The target is a type II toxin-antitoxin system prevent-host-death family antitoxin from Microbacteriaceae, possibly just one domain of it.

Target sequence: MERGESWVVEHGGHHYFTSAEMSQAFLNQADRAIASGEPTLVVLRHTKGVELLLITDASSFRVVSREAHARADRP

Starting nanobody, numbered sequentially along the chain: EVQLVESGGGLVQPGGSLRLSCAASDYSFDIYEMGWYRQAPGKGREFVAAIRRTGRAYYADSVKGRFTISRDNSKNTVYLQMNSLRAEDTAVYYCAAIVLWGDIGEYWGQGTQVTVSS

Computed backbone of the complex, before any changes:
């Protein structure tokens, strides 16, 4: 049973814990936002609620597994 | 299941160059992103570079201008061209892929050693 926090979306210096399903939905919407050529607010549903994230280009966000996020936690 | 096979690691002098390759074993999957991470002894794993299925690439600040990631969509293979190598680039380099196939998945290679030393 996959739980709703196995993935992390990184945006604007913030980290949002989310599910596989919600990550995939976000990535699809973010791709469409980038293709539009205009800065677009994209909804991210995550474990603590809902965020509106401004998506401008490919570098404005990153998605990683929660495990990969934990391994990268070194200043 | 996607398997990632890295190649191209080795020993190189400071200022030298290496090109890493990572090939994905299954071409039927929608590979959203492929990229590289590295881990030096005693340190956490850090992001190096990634390229999205759109061809857009992004880099860690520490490698920007020296490393170039590229992707051959016909082979599901990514390349990391590493130029102006420094001792600080010494690490095991891991290829990673994010795949969209029904559900989002993440896959990792076994790693290839890059050593920059005189």
């Amino acid at each position: 049973m996959e739980r709703g926090e196995s993935w992390v979306v990184e945006h604007g210096g913030h980290h949002y814990f989310t599910s596989a399903e919600m990550s995939q939905a976000f990535l699809n919407q973010a791709d469409r936002a980038i293709a539009s050529g205009e800065p677009t607010l994209v909804v991210l549903r995550h474990t603590k609620g809902v965020e509106l994230l401004l998506i401008t280009d490919a570098s404005s966000f990153r998605v990683v597994s929660r495990e990969a996020h934990a391994r990268a936690d070194r200043p | 299941e996607v398997q990632l096979v890295e190649s191209g690691g080795g020993l190189v002098q400071p200022g030298g160059s290496l090109r890493l390759s990572c090939a994905a074993s299954d071409y039927s999957f929608d590979i959203y992103e492929m990229g590289w991470y590295r881990q030096a002894p005693g340190k956490g794993r850090e992001f190096v570079a990634a390229i999205r299925r759109t061809g857009r690439a992004y880099y860690a600040d520490s490698v920007k201008g020296r490393f170039t990631i590229s992707r051959d969509n016909s082979k599901n293979t990514v390349y990391l061209q590493m130029n102006s190598l420094r001792a600080e680039d010494t690490a095991v380099y891991y290829c990673a892929a994010i795949v969209l196939w029904g559900d989002i998945g993440e896959y990792w290679g076994q790693g290839t050693q890059v050593t920059v030393s005189s």

Every structure and binding outcome here comes from prediction, and none from measurement.

Would Y32F be a predicted step backward for this binder? Yes, modelled binding worsens. In CDR1, the binder's Tyr32 rests against the target's Leu27 and Asp31 and hydrogen-bonds to Asp31. Phenylalanine keeps the ring but lacks the hydroxyl, which suggests that the polar tip matters. The mutant cannot be placed reliably on the target, so its contacts are unknown, and the starting design remains the running best.

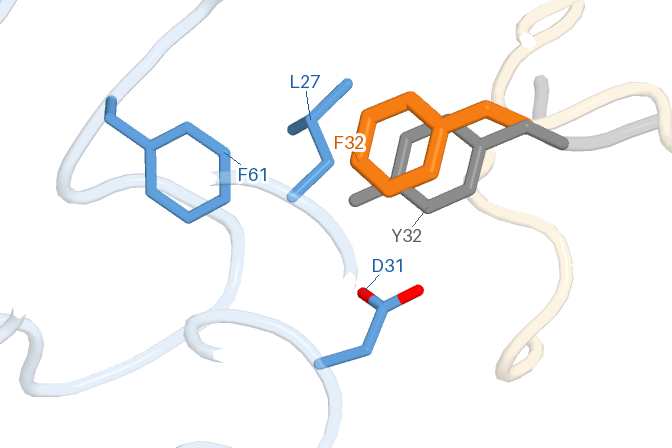
Y32F is shown beside the target's Leu27, Asp31 and Phe61, with the old side chain in gray, the new one in orange and target residues in blue. In every panel, a dashed line is a polar contact in that particular model; some don't hold up in repeat predictions, and the text doesn't count them.

Is the mutant combining Y32F, Y58D and I104L predicted to hold on to the target more tightly? Seemingly not; its grip loosens. Besides the Tyr32 hydroxyl, it gives up the CDR2 ring of Tyr58, which lies against the target's Ser59 and Arg62. It also reshapes CDR3's Ile104, which contacts the target's Trp7, Ala20 and Ser23 and makes a backbone hydrogen bond to Gln24. No dependable pose emerges. Y32F is unfavorable alone, so this says little about the other edits.

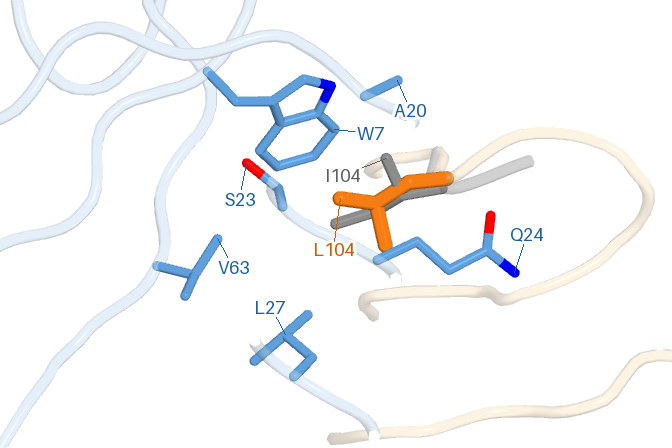
I104L is shown among the target's Trp7, Ala20, Ser23, Gln24, Leu27 and Val63.

Is R53Y tolerated without loss of predicted affinity? No, computed affinity is lost. The binder's Arg53, in CDR2, forms a salt bridge with the target's Asp31, the same acid that Tyr32 engages. Tyrosine can donate a hydrogen bond but has no positive charge to offer. The mutant's position on the target is uncertain, and the missing charge pair is a likely cause.

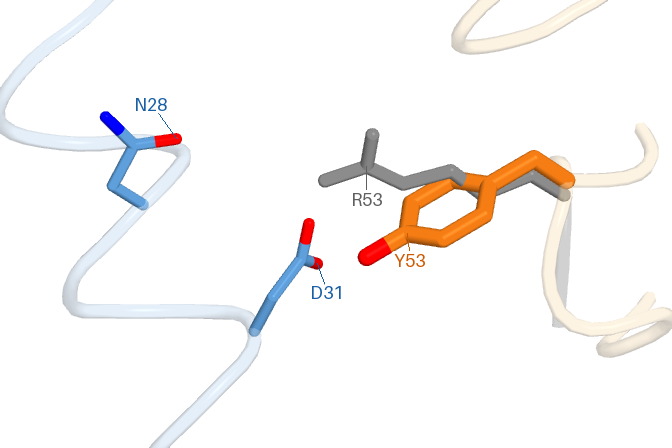
R53Y is shown with the target's Asn28 and Asp31.

Should the mutant with Y58Q, I98Y and D103H be considered a predicted gain-of-binding variant? No, it loses binding in the model. Glutamine replaces the ring beside the target's Ser59 and Arg62, while a bulky tyrosine replaces CDR3's Ile98, which only grazes the target's Val63. Histidine removes the negative charge of the binder's Asp103 from near the target's Glu2, which in principle relieves repulsion. With three edits and no trustworthy pose, the blame cannot be assigned.

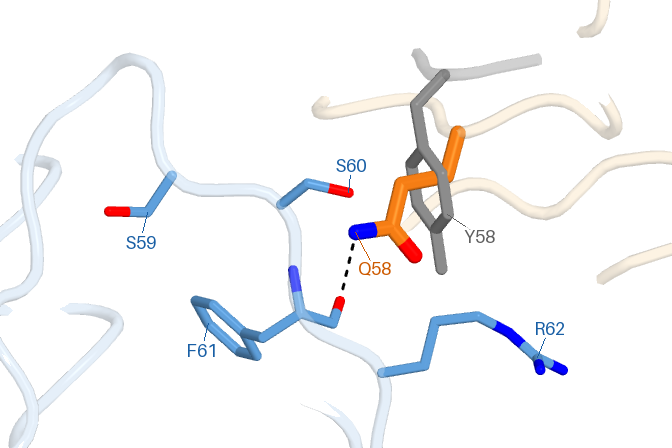
Y58Q is shown next to the target's Ser59, Ser60, Phe61 and Arg62.

Does the Y32A mutant show enhanced predicted affinity over the running best? No, it is diminished. Alanine removes both the ring that meets the target's Leu27 and Asp31 and the hydroxyl that can bond to Asp31, and no convincing complex forms. Taken with Y32F, this suggests that the site wants the whole tyrosine.

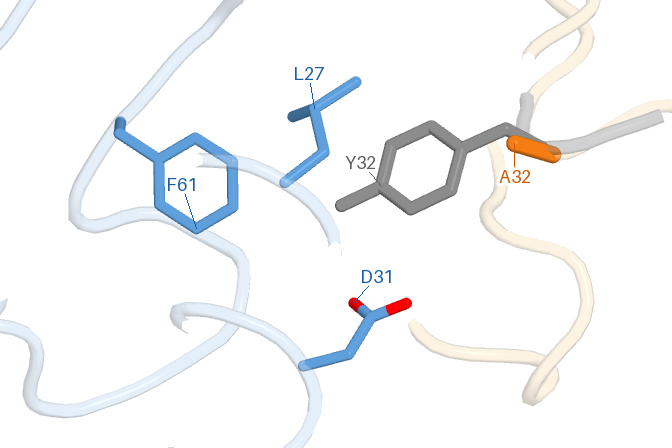
Y32A, laid onto the earlier design's pose, is shown with the target's Leu27, Asp31 and Phe61.

Would I98L, W101G and G102P together be a step backward in modelled binding? No, a step forward. All three lie in CDR3. Where Ile98 only brushed the target's Val63, Leu98 settles against the target's Trp7. Trp101 had no consistent contact, and the glycine replacing it makes a backbone hydrogen bond to the target's Gln24, a role previously held by Gly102. Pro102 just skims Gln24.

A flexible glycine beside a rigid proline may help the loop turn, and leucine suits the nonpolar face of a tryptophan, but no edit can be credited alone. All three are carried into the new running best.

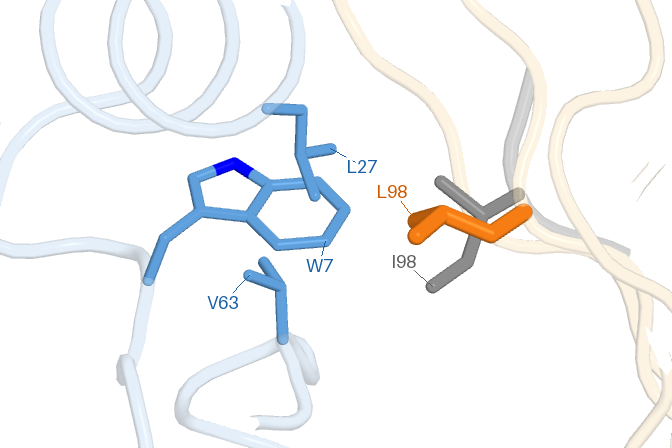
I98L is shown with the target's Trp7, Leu27 and Val63.

Is the Y58D mutant expected to hold on to the target more tightly? Seemingly not; its grip weakens. In the running best, the binder's Tyr58 spreads across the target's Ala58, Ser59 and Arg62. Aspartate keeps the Ser59 contact and forms a salt bridge with Arg62, as does the binder's Glu33. Elsewhere, the binder's Leu98 and Ile104 pick up the target's Leu27 and Ser23, respectively. These additions apparently fail to repay the loss of a broad aromatic surface.

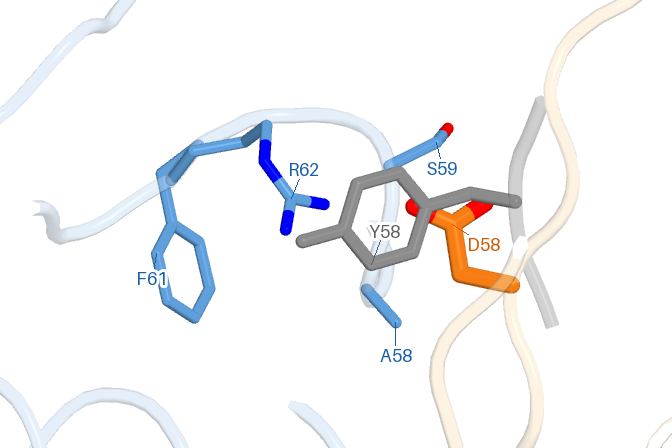
Y58D is shown with the target's Ala58, Ser59, Phe61 and Arg62.

Are R52Y, R56L and I104L tolerated together without loss of computed affinity? No, much of the predicted affinity is lost. In CDR2, Arg52 hydrogen-bonds to the backbone of the target's Ala58 and Phe61 and leans on Phe61, while Arg56 only just reaches Ala58. The binder's Ile104 sits against the target's Trp7 and Ala20. The mutant has no settled pose. Tyrosine is unlikely to reproduce arginine's fan of hydrogen-bond donors, so R52Y is a suspect, though it is not isolated here.

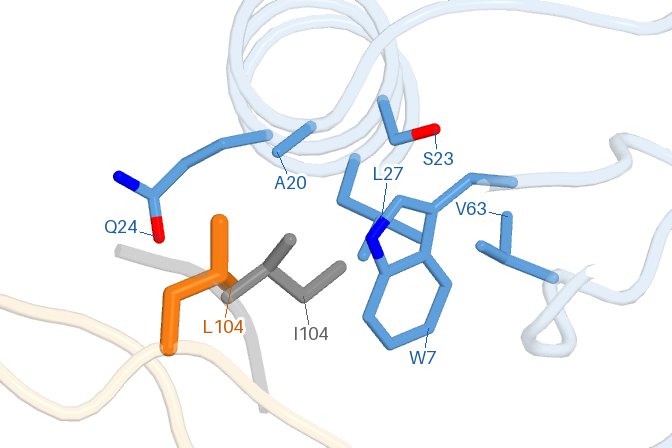
I104L, laid onto the earlier design's pose, is shown with the target's Trp7, Ala20, Ser23, Gln24, Leu27 and Val63.

Should Y58R be considered a gain-of-binding variant in the prediction? No, it loses modelled binding. The edit trades the ring covering the target's Ala58, Ser59 and Arg62 for a flexible, positive side chain, and the binder's placement becomes unclear. Repulsion from Arg62 may contribute, but the opposite charge also fares worse than tyrosine, so the missing ring is the more consistent explanation.

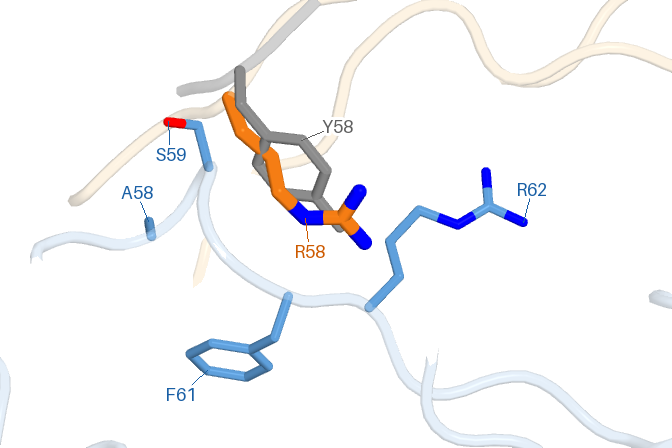
Y58R is shown with the target's Ala58, Ser59, Phe61 and Arg62.

Does the L98V mutant show enhanced computed affinity over the running best? No, it is greatly diminished. The binder's Leu98 reaches the target's Trp7. Valine is also nonpolar, but it is shorter and branches right next to the backbone. The model offers no reliable complex to inspect, though a plausible reading is that this spot needs leucine's reach and shape as well as its hydrophobicity.

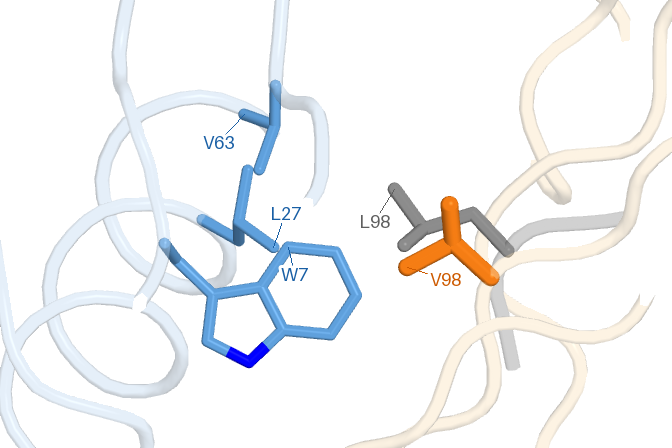
L98V is shown with the target's Trp7, Leu27 and Val63.

Would Y58A be a predicted step backward for this binder? Yes, computed binding worsens sharply. A methyl group can cover little of the surface that the binder's Tyr58 shares with the target's Ala58, Ser59 and Arg62, and the mutant finds no clear docking position. Because alanine brings no charge, this strengthens the inference that losing the tyrosine side chain is costly in itself.

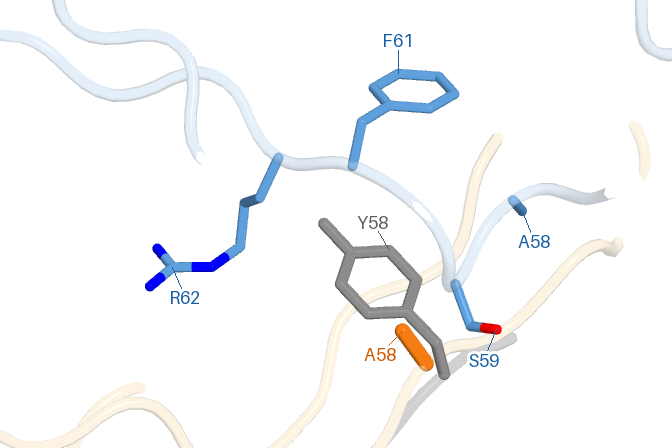
Y58A, laid onto the earlier design's pose, is shown with the target's Ala58, Ser59, Phe61 and Arg62.

Does the L100H mutant hold on to the target more tightly in the model? Seemingly not; its predicted grip loosens a great deal. CDR3's Leu100 nestles against Gln24 on a target helix. Although glutamine ends in a polar amide, its stem offers a nonpolar surface. A flat, more polar histidine may fit that surface poorly, but the mutant's pose is too uncertain to confirm this.

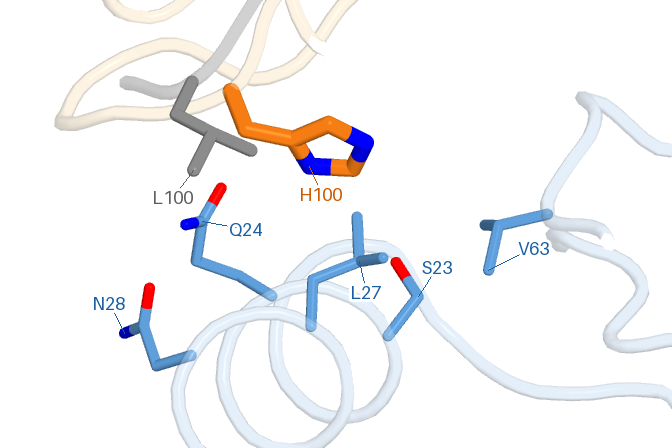
L100H is shown with the target's Ser23, Gln24, Leu27, Asn28 and Val63.

Is I104L alone tolerated without loss of predicted affinity? Yes, and modelled affinity even improves. Leu104 keeps isoleucine's contacts with the target's Trp7 and Ala20 and also meets Gln24. Moving the branch one carbon outward seems to give a better fit with no change in size. The earlier losses in mutants containing I104L therefore probably stem from the accompanying edits. Leu104 joins the running best.

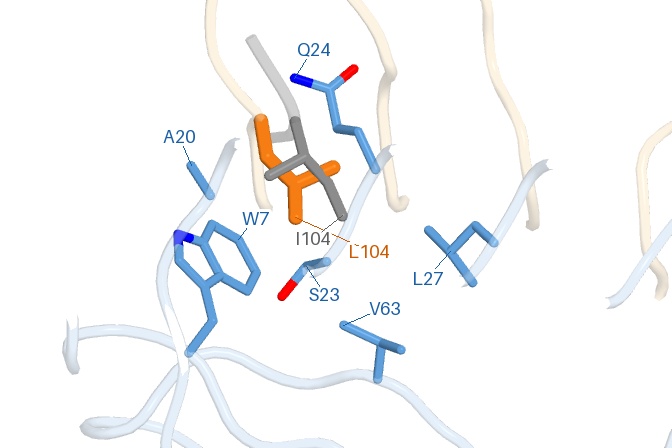
I104L is shown with the target's Trp7, Ala20, Ser23, Gln24, Leu27 and Val63.

Should the mutant with R52Y, Y58N and P102D be considered a computed gain-of-binding variant? No, it loses predicted binding heavily. Tyr52 contacts the target's Ala58 and still bonds to its backbone, but loses arginine's hydrogen bond and packing with Phe61. Asn58 keeps only Ser59 from tyrosine's footprint, and Asp102, like proline, hardly meets the target's Gln24.

Farther away, the binder's Tyr32 loses its hydrogen bond to the target's Asp31, and Leu104 exchanges the target's Gln24 for Leu27. A weakened CDR2 hold may disturb the wider interface, though the edits cannot be separated.

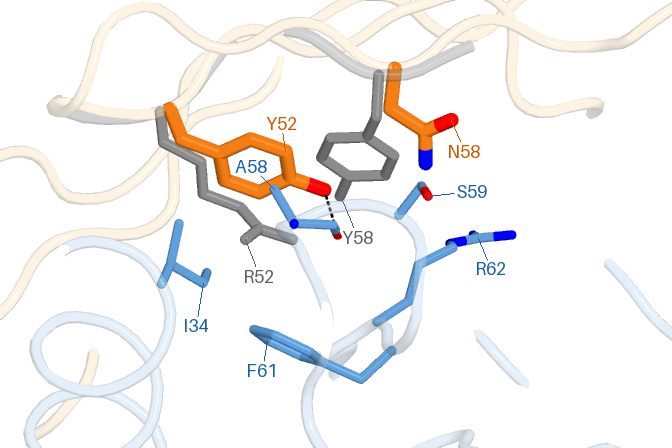
R52Y and Y58N are shown with the target's Ile34, Ala58, Ser59, Phe61 and Arg62.

Does Y32F, made with the reworked CDR3 in place, show enhanced predicted affinity over the running best? No, it is markedly diminished. This time the contacts can be read: the binder's Phe32 still lies against the target's Leu27 and Asp31, but the hydrogen bond to Asp31 is gone. Since the packing survives, this is the clearest sign that the hydroxyl matters.

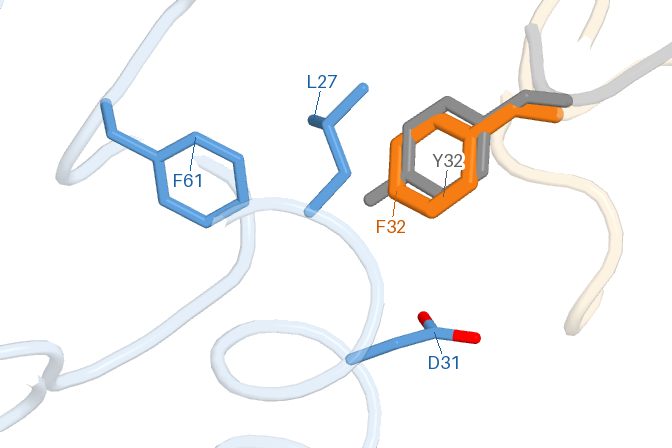
Y32F is shown with the target's Leu27, Asp31 and Phe61.

Would Y58D be a modelled step backward now that the binder carries Leu104? Yes, predicted binding worsens greatly. The tyrosine's contacts with the target's Ala58, Ser59 and Arg62 give way to an unresolved pose, so even the salt bridge seen earlier cannot be counted on. In both settings, a complementary charge appears to be a poor substitute for the ring.

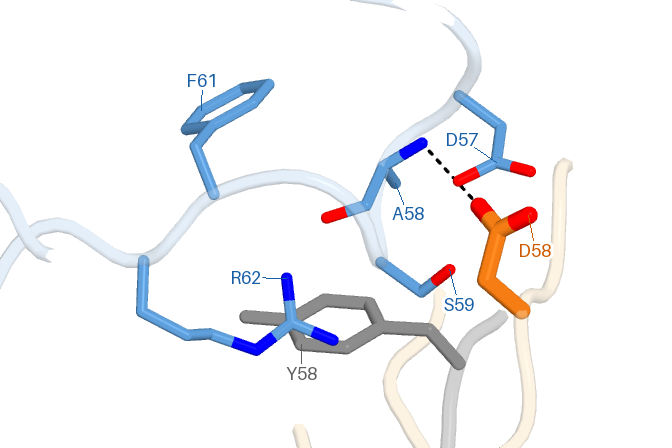
Y58D is shown with the target's Asp57, Ala58, Ser59, Phe61 and Arg62.

Is the T54N mutant predicted to hold on to the target more tightly? Seemingly not; its grip stays similar. CDR2's Thr54 has no lasting contact with the target, and asparagine makes only a glancing one with the target's Asp31. Exchanging small polar side chains at the rim of the interface probably changes little, and the running best keeps threonine.

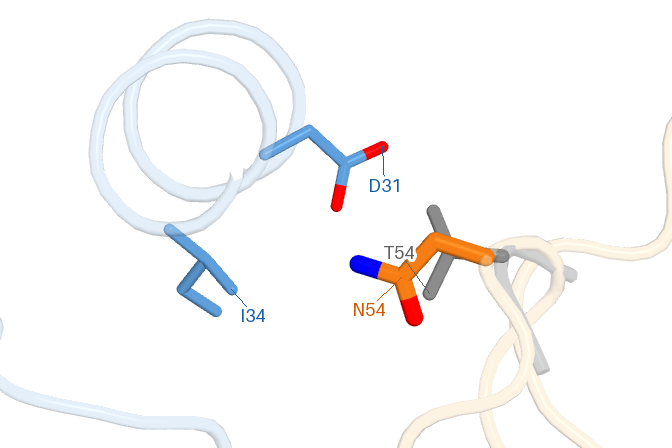
T54N is shown with the target's Asp31 and Ile34.

Is A57F tolerated without loss of computed affinity? Yes, and predicted affinity improves as well. In CDR2, the binder's Ala57 makes only faint contact with the target's Ala58, and the same is true of phenylalanine, so these contacts do not explain the gain. The ring might steady the loop that holds the binder's Arg52 and Tyr58, but that is conjecture. The edit is kept.

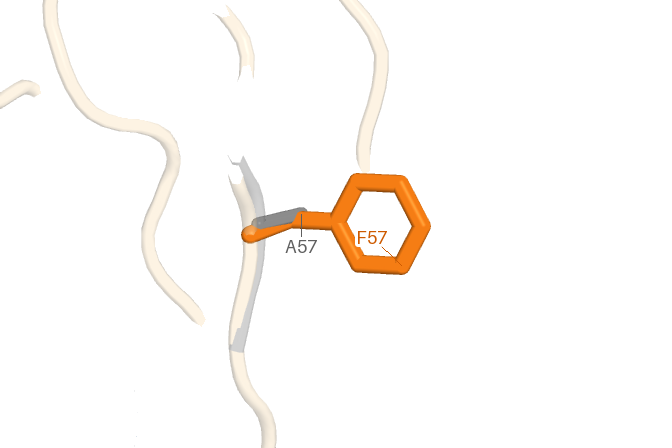
A57F is shown with no target residue close enough to be drawn.

The best design overall carries A57F, I98L, W101G, G102P and I104L. It is predicted to bind far better than the starting nanobody, with a confidently modelled interface.

Final sequence: EVQLVESGGGLVQPGGSLRLSCAASDYSFDIYEMGWYRQAPGKGREFVAAIRRTGRFYYADSVKGRFTISRDNSKNTVYLQMNSLRAEDTAVYYCAALVLGPDLGEYWGQGTQVTVSS

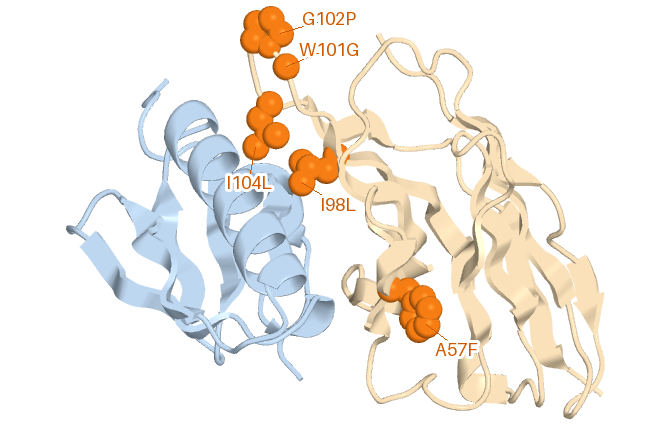
The whole final complex is shown with the target in pale blue, the binder in pale orange and the side chains that differ from the start as orange spheres.

What, then, does this target want from a binder? At the target's Asp31, the predictions favor both a hydroxyl-bearing ring and a positive charge. The binder's Tyr32 supplies the first while covering the target's Leu27, and Arg53 supplies the second while also bonding to the target's Asn28. Along the target's stretch from Ala58 to Arg62, they favor tyrosine at binder position 58 for broad contact and, less certainly, arginine at 52 for backbone hydrogen bonds. Phenylalanine at binder position 57 is favored for reasons that remain unclear.

Around the target's Trp7, Ala20, Gln24 and Val63, the predictions favor leucines at binder positions 98, 100 and 104, along with a Gly101-Pro102 segment whose backbone bonds to Gln24. The final model also keeps contacts that no edit probes: the binder's Tyr37 and Phe47 with the target's Arg62, Glu106 with the target's Trp7 and Ser65, and Arg45 with the backbone of the target's Arg71.

The predictions argue against removing the binder's Tyr32 hydroxyl or Arg53 charge, shortening Leu98, or putting histidine at 100. They also disfavor trading Tyr58 for a small or charged side chain, even one that can form a new salt bridge.